# Side-chain changes in a minibinder against the dehydrogenase/reductase ABA4

The starting design was an 84-residue minibinder that lay against the short-chain dehydrogenase/reductase ABA4, mainly through one helix and one strand. All structures and binding effects described here were computed, not measured.

Target sequence: MDAANLFNVKDKVVLVTGGAKGVGRMISEGFVTNGAKVYISSRDAKACEEACKELNALGKGSAHAIPADFYKLEDCKRMVDELQKKEKKLHILVNNSGSNWGAPYAEFPDAAWTRVLTLNLTRVFTLTQALTPLMEAASSPEDPARIINIGSVDGIRVPSLETFSYSASKAGLHQLSRVLANHLGKKNITSNVLACGPFESKMMAATLENFKDEIVSGIPLGRIGSKEDVAGACLFLASRAGSYVNGATIALDGGSLVQSKL

Starting binder: MLLSEEEILDIAKKLAMMDAESPDTLDDRGGVMSYTYKGVVVFLNIKTGIVYEMPLEEVEEIGIDDVDLSKLPPSMDVSEPLAR

A model of the two together, with the target as the first chain:
């Protein structure tokens, strides 16, 4: 039993929503550098093309842009139709496209509910439902197709920040993933959550340095996550090694969920 | 500026923490985070560290996804060290 075989994702077809930037880019890089065929989707078509150029330069696998604005239902349908013309199978769906909006309780805008719930929750179901035929075509009892939902520790604990709709959306996503795990198991499709804490992704170094102590104060490992942290977790879930994991919510947070408040 | 410098700095700190603690990739806005305070939406471009502001009423008329930050005057730049 060889580790290279247990964690092998070569030639698997992967879709990463929000895959051009941030944690999505980290995940996309992990799959490309390990030989997968990765489709990257966000509404910024230029960012998708630039990310794909950079990823394809790494070699081994490949990256392909398939831009879409997931807030718009008709654009979700268009993107799925486009993918179906290019691929007969989808082995791995990474649901990572999301949004956040903060405000004090007394003035929390209703628009922040609609935007955040639509992207973080409703459209995850929209895309998963529409892509199920491709995932079923890729699946077998020994090697199921995978849904990997990027969740948050803020869907599990009470956050310190006033992000009411985000927290609700992520709690909803975690439960939706469990419901999907149960419903889709008979099609040899698994559904799991990576409940992420803070990650090193989008900030300029100077901006991070200005707020670093506050960000890491709640993390027992004393650091934010890096690309190896999330990419490795995705490779585990997506490979033979993770094929029996189904309906799990896995904290990827440096211990922030279990830090004692003394 | 619509808010005081002190208010904008405090909100920028909240926005940076929200970005770090959100595992999501922001869509086509390239990592722009938003926070509403006293009827003002504050935006942080996470890649540039530039903070912008717009009245909530105006954001609601335009649609938050359709706000063009490039047409707004910068309110603050938090990419520089803020030693105090």
């Amino acid at each position: 039993m060889d580790a290279a075989n247990l964690f092998n994702v070569k030639d698997k077809v992967v879709l990463v929503t929000g895959g051009a930037k941030g944690v999505g880019r980290m995940i996309s890089e992990g799959f490309v550098t390990n030989g997968a065929k990765v489709y990257i989707s966000s509404r910024d078509a230029k960012a998708c093309e630039e990310a794909c150029k950079e990823l394809n330069a790494l070699g081994k696998g490949s990256a392909h842009a398939i831009p879409a604005d997931f807030y718009k239902l008709e654009d979700c349908k268009r993107m799925v139709d486009e993918l179906q013309k290019k691929e007969k199978k989808l082995h791995i769906l990474v649901n990572n496209s999301g949004s956040n909006w903060g405000a004090p309780y007394a003035e929390f805008p209703d628009a922040a509910w609609t935007r955040v719930l639509t992207l973080n929750l409703t459209r995850v179901f929209t895309l998963t439902q529409a892509l199920t035929p491709l995932m079923e075509a890729a699946s077998s009892p020994e090697d199921p197709a995978r849904i990997i939902n990027i969740g948050s520790v803020d869907g599990i604990r009470v956050p310190s920040l006033e992000t009411f709709s985000y927290s609700a959306s992520k709690a909803g996503l975690h439960q939706l993933s469990r419901v999907l795990a149960n419903h889709l198991g008979k099609k040899n499709i698994t559904s799991n959550v990576l409940a992420c804490g803070p990650f090193e992704s989008k900030m300029m170094a100077a901006t991070l340095e200005n707020f670093k102590d506050e960000i890491v104060s709640g993390i027992p490992l004393g650091r934010i996550g890096s690309k190896e942290d999330v990419a490795g977790a995705c490779l585990f879930l997506a490979s033979r090694a993770g094929s029996y994991v189904n309906g799990a919510t896995i904290a990827l947070d440096g211990g922030s969920l279990v830090q004692s408040k003394l | 500026m619509l808010l005081s410098e002190e208010e904008i700095l405090d909100i920028a700190k909240k926005l940076a923490m929200m970005d770090a603690e959100s595992p999501d990739t922001l869509d086509d806005r390239g990592g722009v985070m938003s926070y509403t305070y006293k009827g003002v939406v504050v935006f942080l471009n996470i890649k540039t560290g530039i903070v912008y502001e717009m009245p909530l009423e105006e954001v609601e008329e335009i649609g938050i996804d359709d706000v063009d930050l490039s047409k707004l005057p910068p309110s603050m730049d938090v990419s520089e060290p803020l030693a105090r």

On the binder's first helix, K13 and A16 rested on target F211, M18 lay against target L161 and its neighbours, and K14 formed a salt bridge with target E162. The first strand used S34 and T36 to make backbone hydrogen bonds with target G102. In the binder's loops, D28 and D65 paired with target R43 and R115, respectively.

Each step was made from the best design so far, called the reference, and compared with it.

## Step 1: S22Y/D27E

The predicted outcome of S22Y/D27E was no real change in binding. Binder S22 had hydrogen-bonded to target N100, whereas the longer tyrosine bonded to target D154 and T163 and leaned on L161. Binder D27 had only grazed target G98, while glutamate reached target G18, A20 and K21. These added contacts brought no net advantage, and the starting design remained the reference.

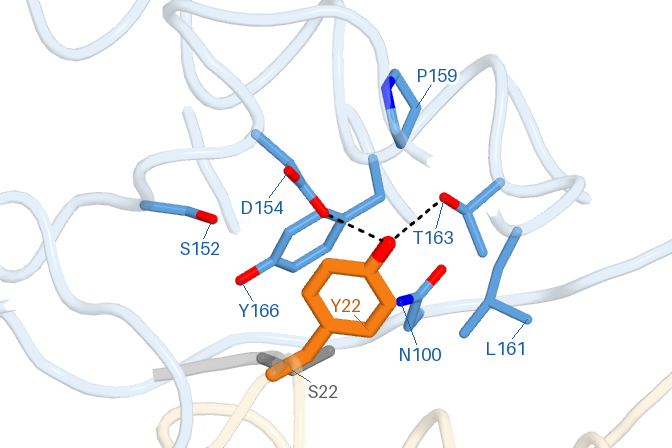
S22Y among target N100, D154, L161, T163 and Y166, with the old side chain in gray, the new one in orange and target residues in blue. Here and below, any dashes link polar atoms that lie close in one sampled model; the text follows the consensus of the predictions, so the two can differ.

## Step 2: K38R/E80I

Our model suggested that K38R/E80I did not affect recognition of the target. Binder residue 38 bonded to target E107 through its backbone, which either side chain allowed. Binder E80 lost its backbone hydrogen bond to target N210 on becoming isoleucine, apparently at little cost. Neither change was kept.

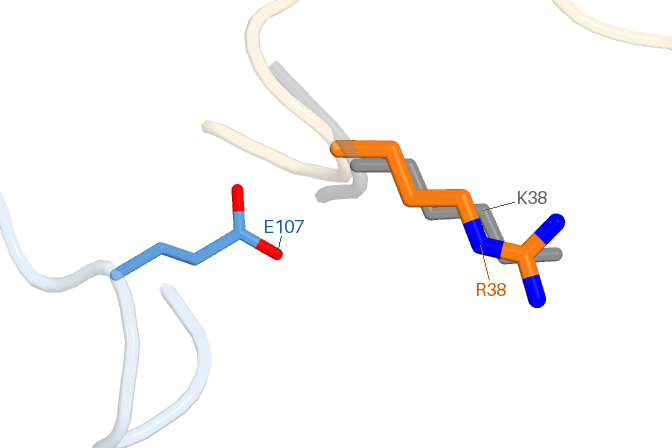
K38R beside target E107.

## Step 3: A20L

The A20L change seemed to help predicted binding. Alanine at this position in the binder's first helix had touched target I215 and made a backbone hydrogen bond with target F199. Leucine preserved both interactions and extended to target M203 and L208, probably filling a nonpolar space that a methyl group left open. The A20L variant became the reference.

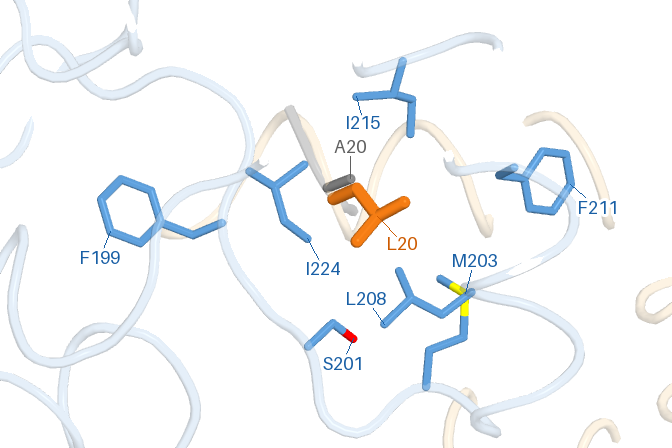
A20L with target F199, M203, L208, F211 and I215.

## Step 4: I64Y

In the I64Y variant, modelled recognition of the target was poorer. Both side chains at this binder loop position lay against target W101 and R115, although neighbouring binder D65 no longer packed against R115 after the change. The larger ring may have crowded the loop, but the contacts gave no firm explanation. Isoleucine was retained.

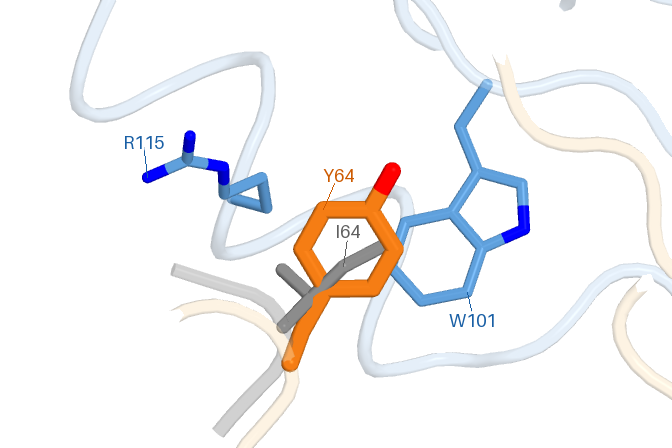
I64Y next to target W101 and R115.

## Step 5: S34A

The computed outcome of S34A was essentially unchanged binding. In the reference, this residue of the binder's first strand made backbone hydrogen bonds with target N100 and G102. Alanine maintained them and also touched target W101, so the serine hydroxyl appeared dispensable. The change was not carried forward.

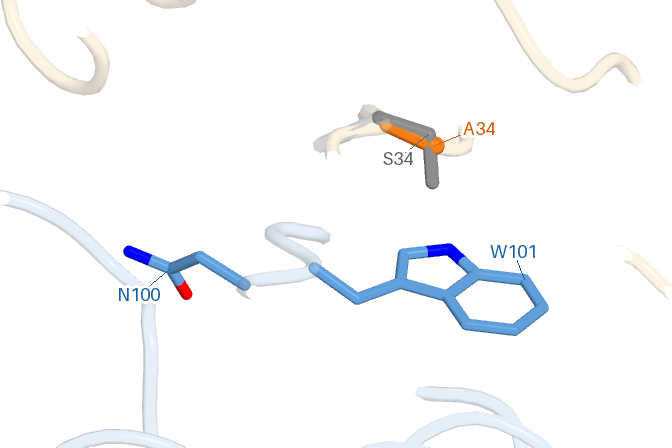
S34A alongside target N100 and W101.

## Step 6: D24I

Our model suggested that D24I hindered recognition of the target. From the binder's second helix, D24 had formed a salt bridge with target K170, a hydrogen bond with target Y166 and a backbone bond with target G98. Isoleucine still touched these residues but made none of those bonds. Nonpolar bulk was probably a poor substitute for a carboxylate that complemented both a lysine's charge and a tyrosine's hydroxyl. The reference kept D24.

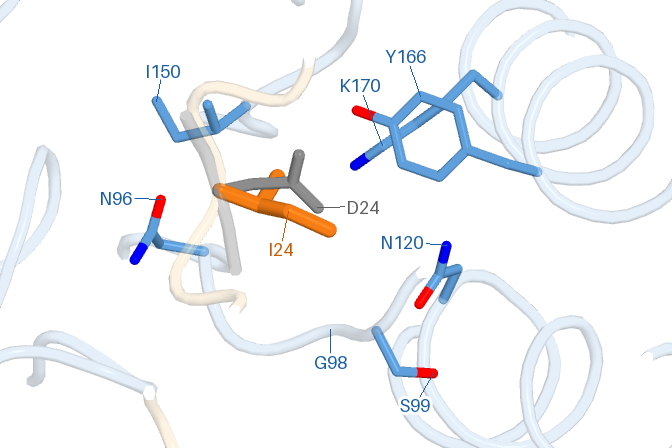
D24I amid target N96, G98, I150, Y166 and K170.

## Step 7: L20G/K38R

The L20G/K38R change seemed to hurt predicted binding. Glycine at binder position 20 gave up the packing against target M203, L208 and I215, along with the backbone bond to target F199, and the binder shifted on the target. Binder R38 kept the backbone bond to target E107.

Glycine, which lacks a side chain and tends to destabilize helices, was the likelier cause, since K38R had been tolerated in step 2. Neither change was tested alone, however, and both were dropped.

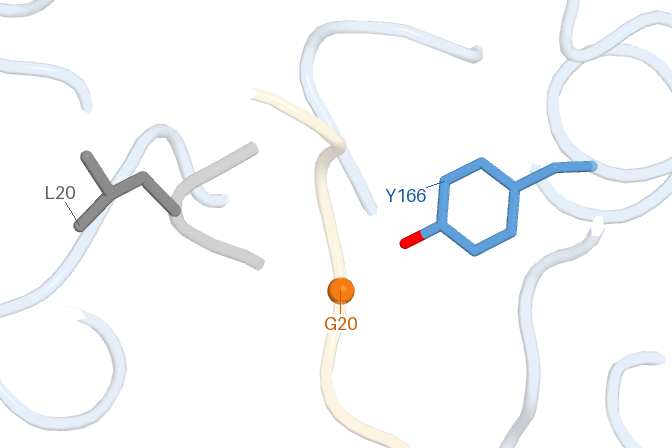
L20G near target Y166, with the old binder superimposed on the new pose.

## Step 8: L20S/D27K

In the L20S/D27K variant, predicted recognition was poorer. Binder S20 hydrogen-bonded to the backbone of target F199 but lacked leucine's nonpolar contacts. At binder position 27, lysine removed a like-charge approach to target D44 and stayed against target K21, itself positively charged. Lost packing at position 20 would fit steps 3 and 7, although a contribution from D27K could not be excluded. The reference was unchanged.

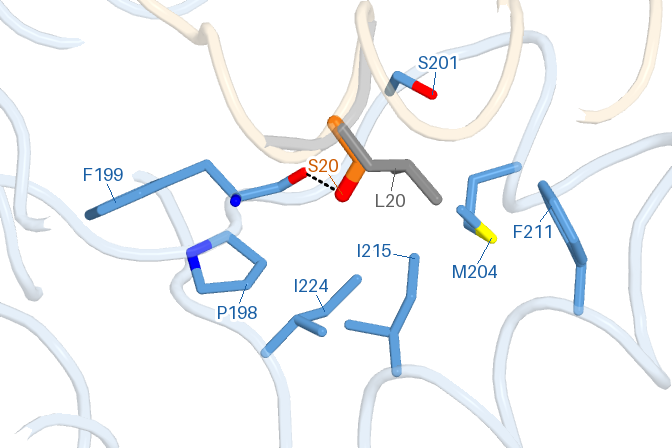
L20S with target P198, F199, M204, F211 and I215.

## Step 9: Y37R

The expected outcome of Y37R was no real change in binding. On the binder's first strand, Y37 had rested on target P104, while arginine only brushed target E107. The contact between ring and proline therefore seemed to contribute little. Tyrosine stayed in the reference.

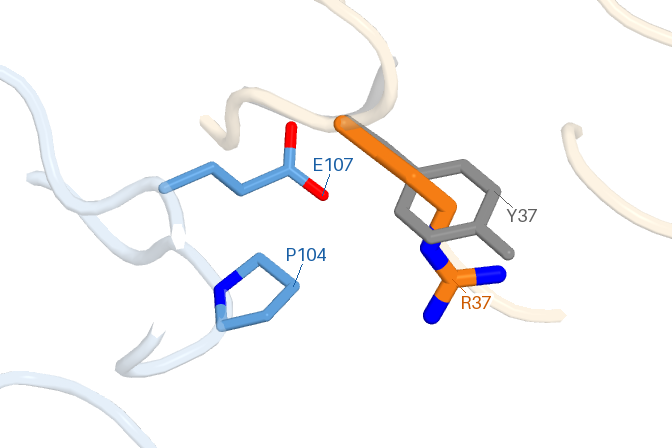
Y37R near target P104 and E107.

## Step 10: K13T/K38L

Our model suggested that K13T/K38L left recognition much as it was. Threonine in the binder's first helix still touched target F211, and leucine at binder position 38 preserved the backbone bond to target E107. Neither contact appeared to need a positive charge. The pair was not adopted.

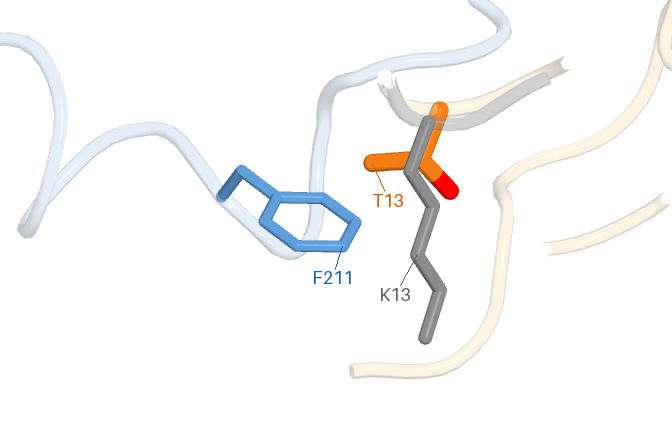
K13T beside target F211.

## Step 11: M17V

The M17V change seemed to do nothing to computed binding. In the binder's first helix, M17 had touched target L161, E214 and I215. The shorter, branched valine kept L161 and exchanged the others for target F211, perhaps an even trade in packing. The A20L variant remained the reference.

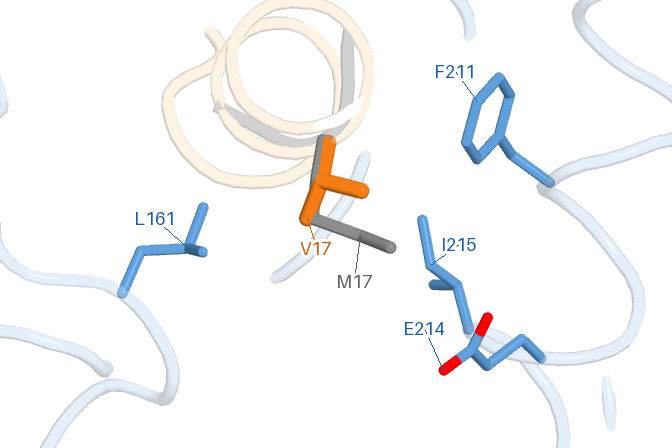
M17V among target L161, F211, E214 and I215.

## Step 12: D19A/E21L

In the D19A/E21L variant, predicted recognition of the target was better. Binder E21 had held its negative charge close to target D154. Leucine removed that pairing and settled against target L161, P198 and I215. Alanine at binder position 19 gave up a hydrogen bond to target S201 and made only light contact with target M204.

Relief of charge repulsion and added nonpolar packing were both plausible reasons, but the gain could not be assigned to either change alone. Both joined A20L in the first helix of the new reference.

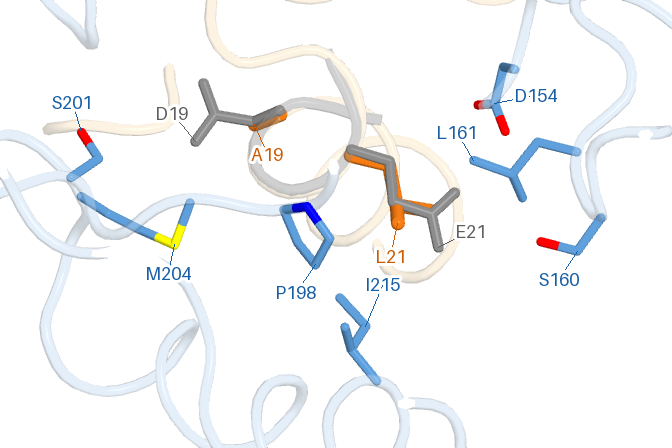
E21L and D19A with target D154, L161, P198, S201, M204 and I215.

## Step 13: L21Q

The modelled outcome of L21Q was no appreciable change in binding. Glutamine at binder position 21 only skimmed target S152, D154 and L161, without leucine's close packing. This suggested that the previous gain owed less to that packing than to removal of the glutamate's charge, to D19A, or to both. Leucine was retained.

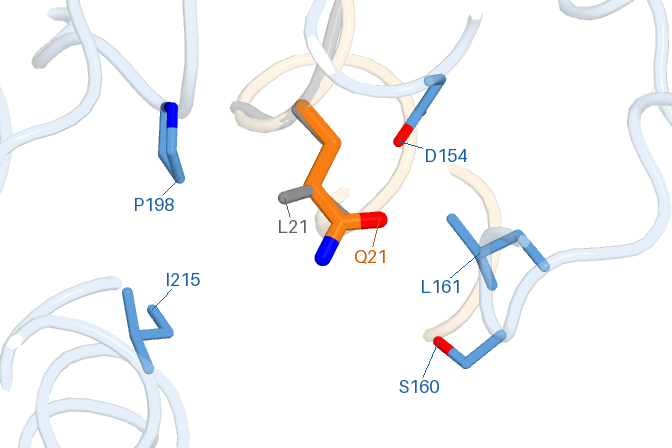
L21Q near target D154, L161, P198 and I215.

## Step 14: Y37F

Our model suggested that Y37F had no real effect on recognition. Phenylalanine at binder position 37 lay on target P104 just as tyrosine had. The hydroxyl appeared unnecessary, in keeping with the earlier tolerance of arginine there, and the reference stood.

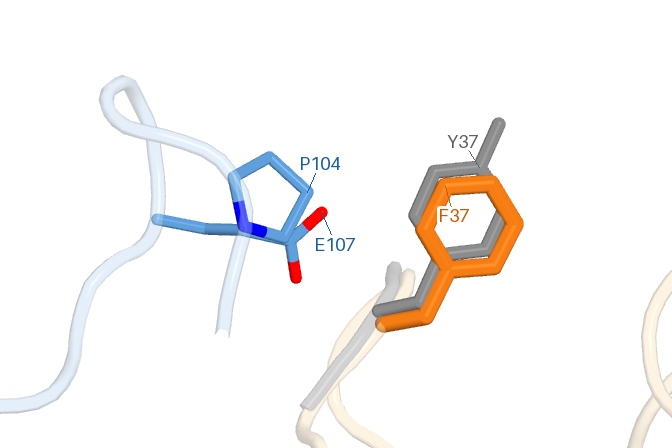
Y37F beside target P104 and E107.

## The final design

The best design was D19A/A20L/E21L. Its interface was modelled with confidence, and it ranked far above the starting design in predicted binding.

Final binder: MLLSEEEILDIAKKLAMMALLSPDTLDDRGGVMSYTYKGVVVFLNIKTGIVYEMPLEEVEEIGIDDVDLSKLPPSMDVSEPLAR

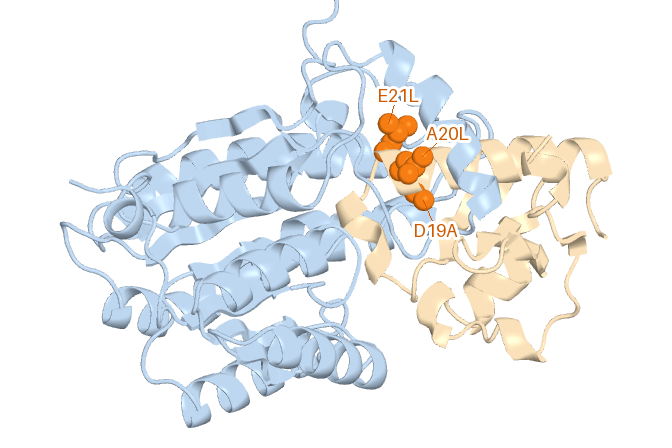
The whole final complex, with the target in pale blue, the binder in pale orange and the side chains introduced by D19A/A20L/E21L as orange spheres.

## What ABA4 asked of a binder

The predictions favored a sizeable nonpolar side chain such as leucine at binder position 20, near target I215, and aspartate at binder position 24, facing target Y166 and K170. Against target W101 and R115, they preferred isoleucine to tyrosine at binder position 64. They also favored alanine at binder position 19 combined with an uncharged residue at 21, where leucine and glutamine served about equally.

Binder positions 34 and 38 bonded through their backbones and accepted the side chains tried, while 13, 17 and 37 were also tolerant. The features to avoid, by these predictions, were a nonpolar replacement for binder D24, a bulky aromatic ring at 64, the original acidic pair at 19 and 21 and, probably, a small or polar residue at 20.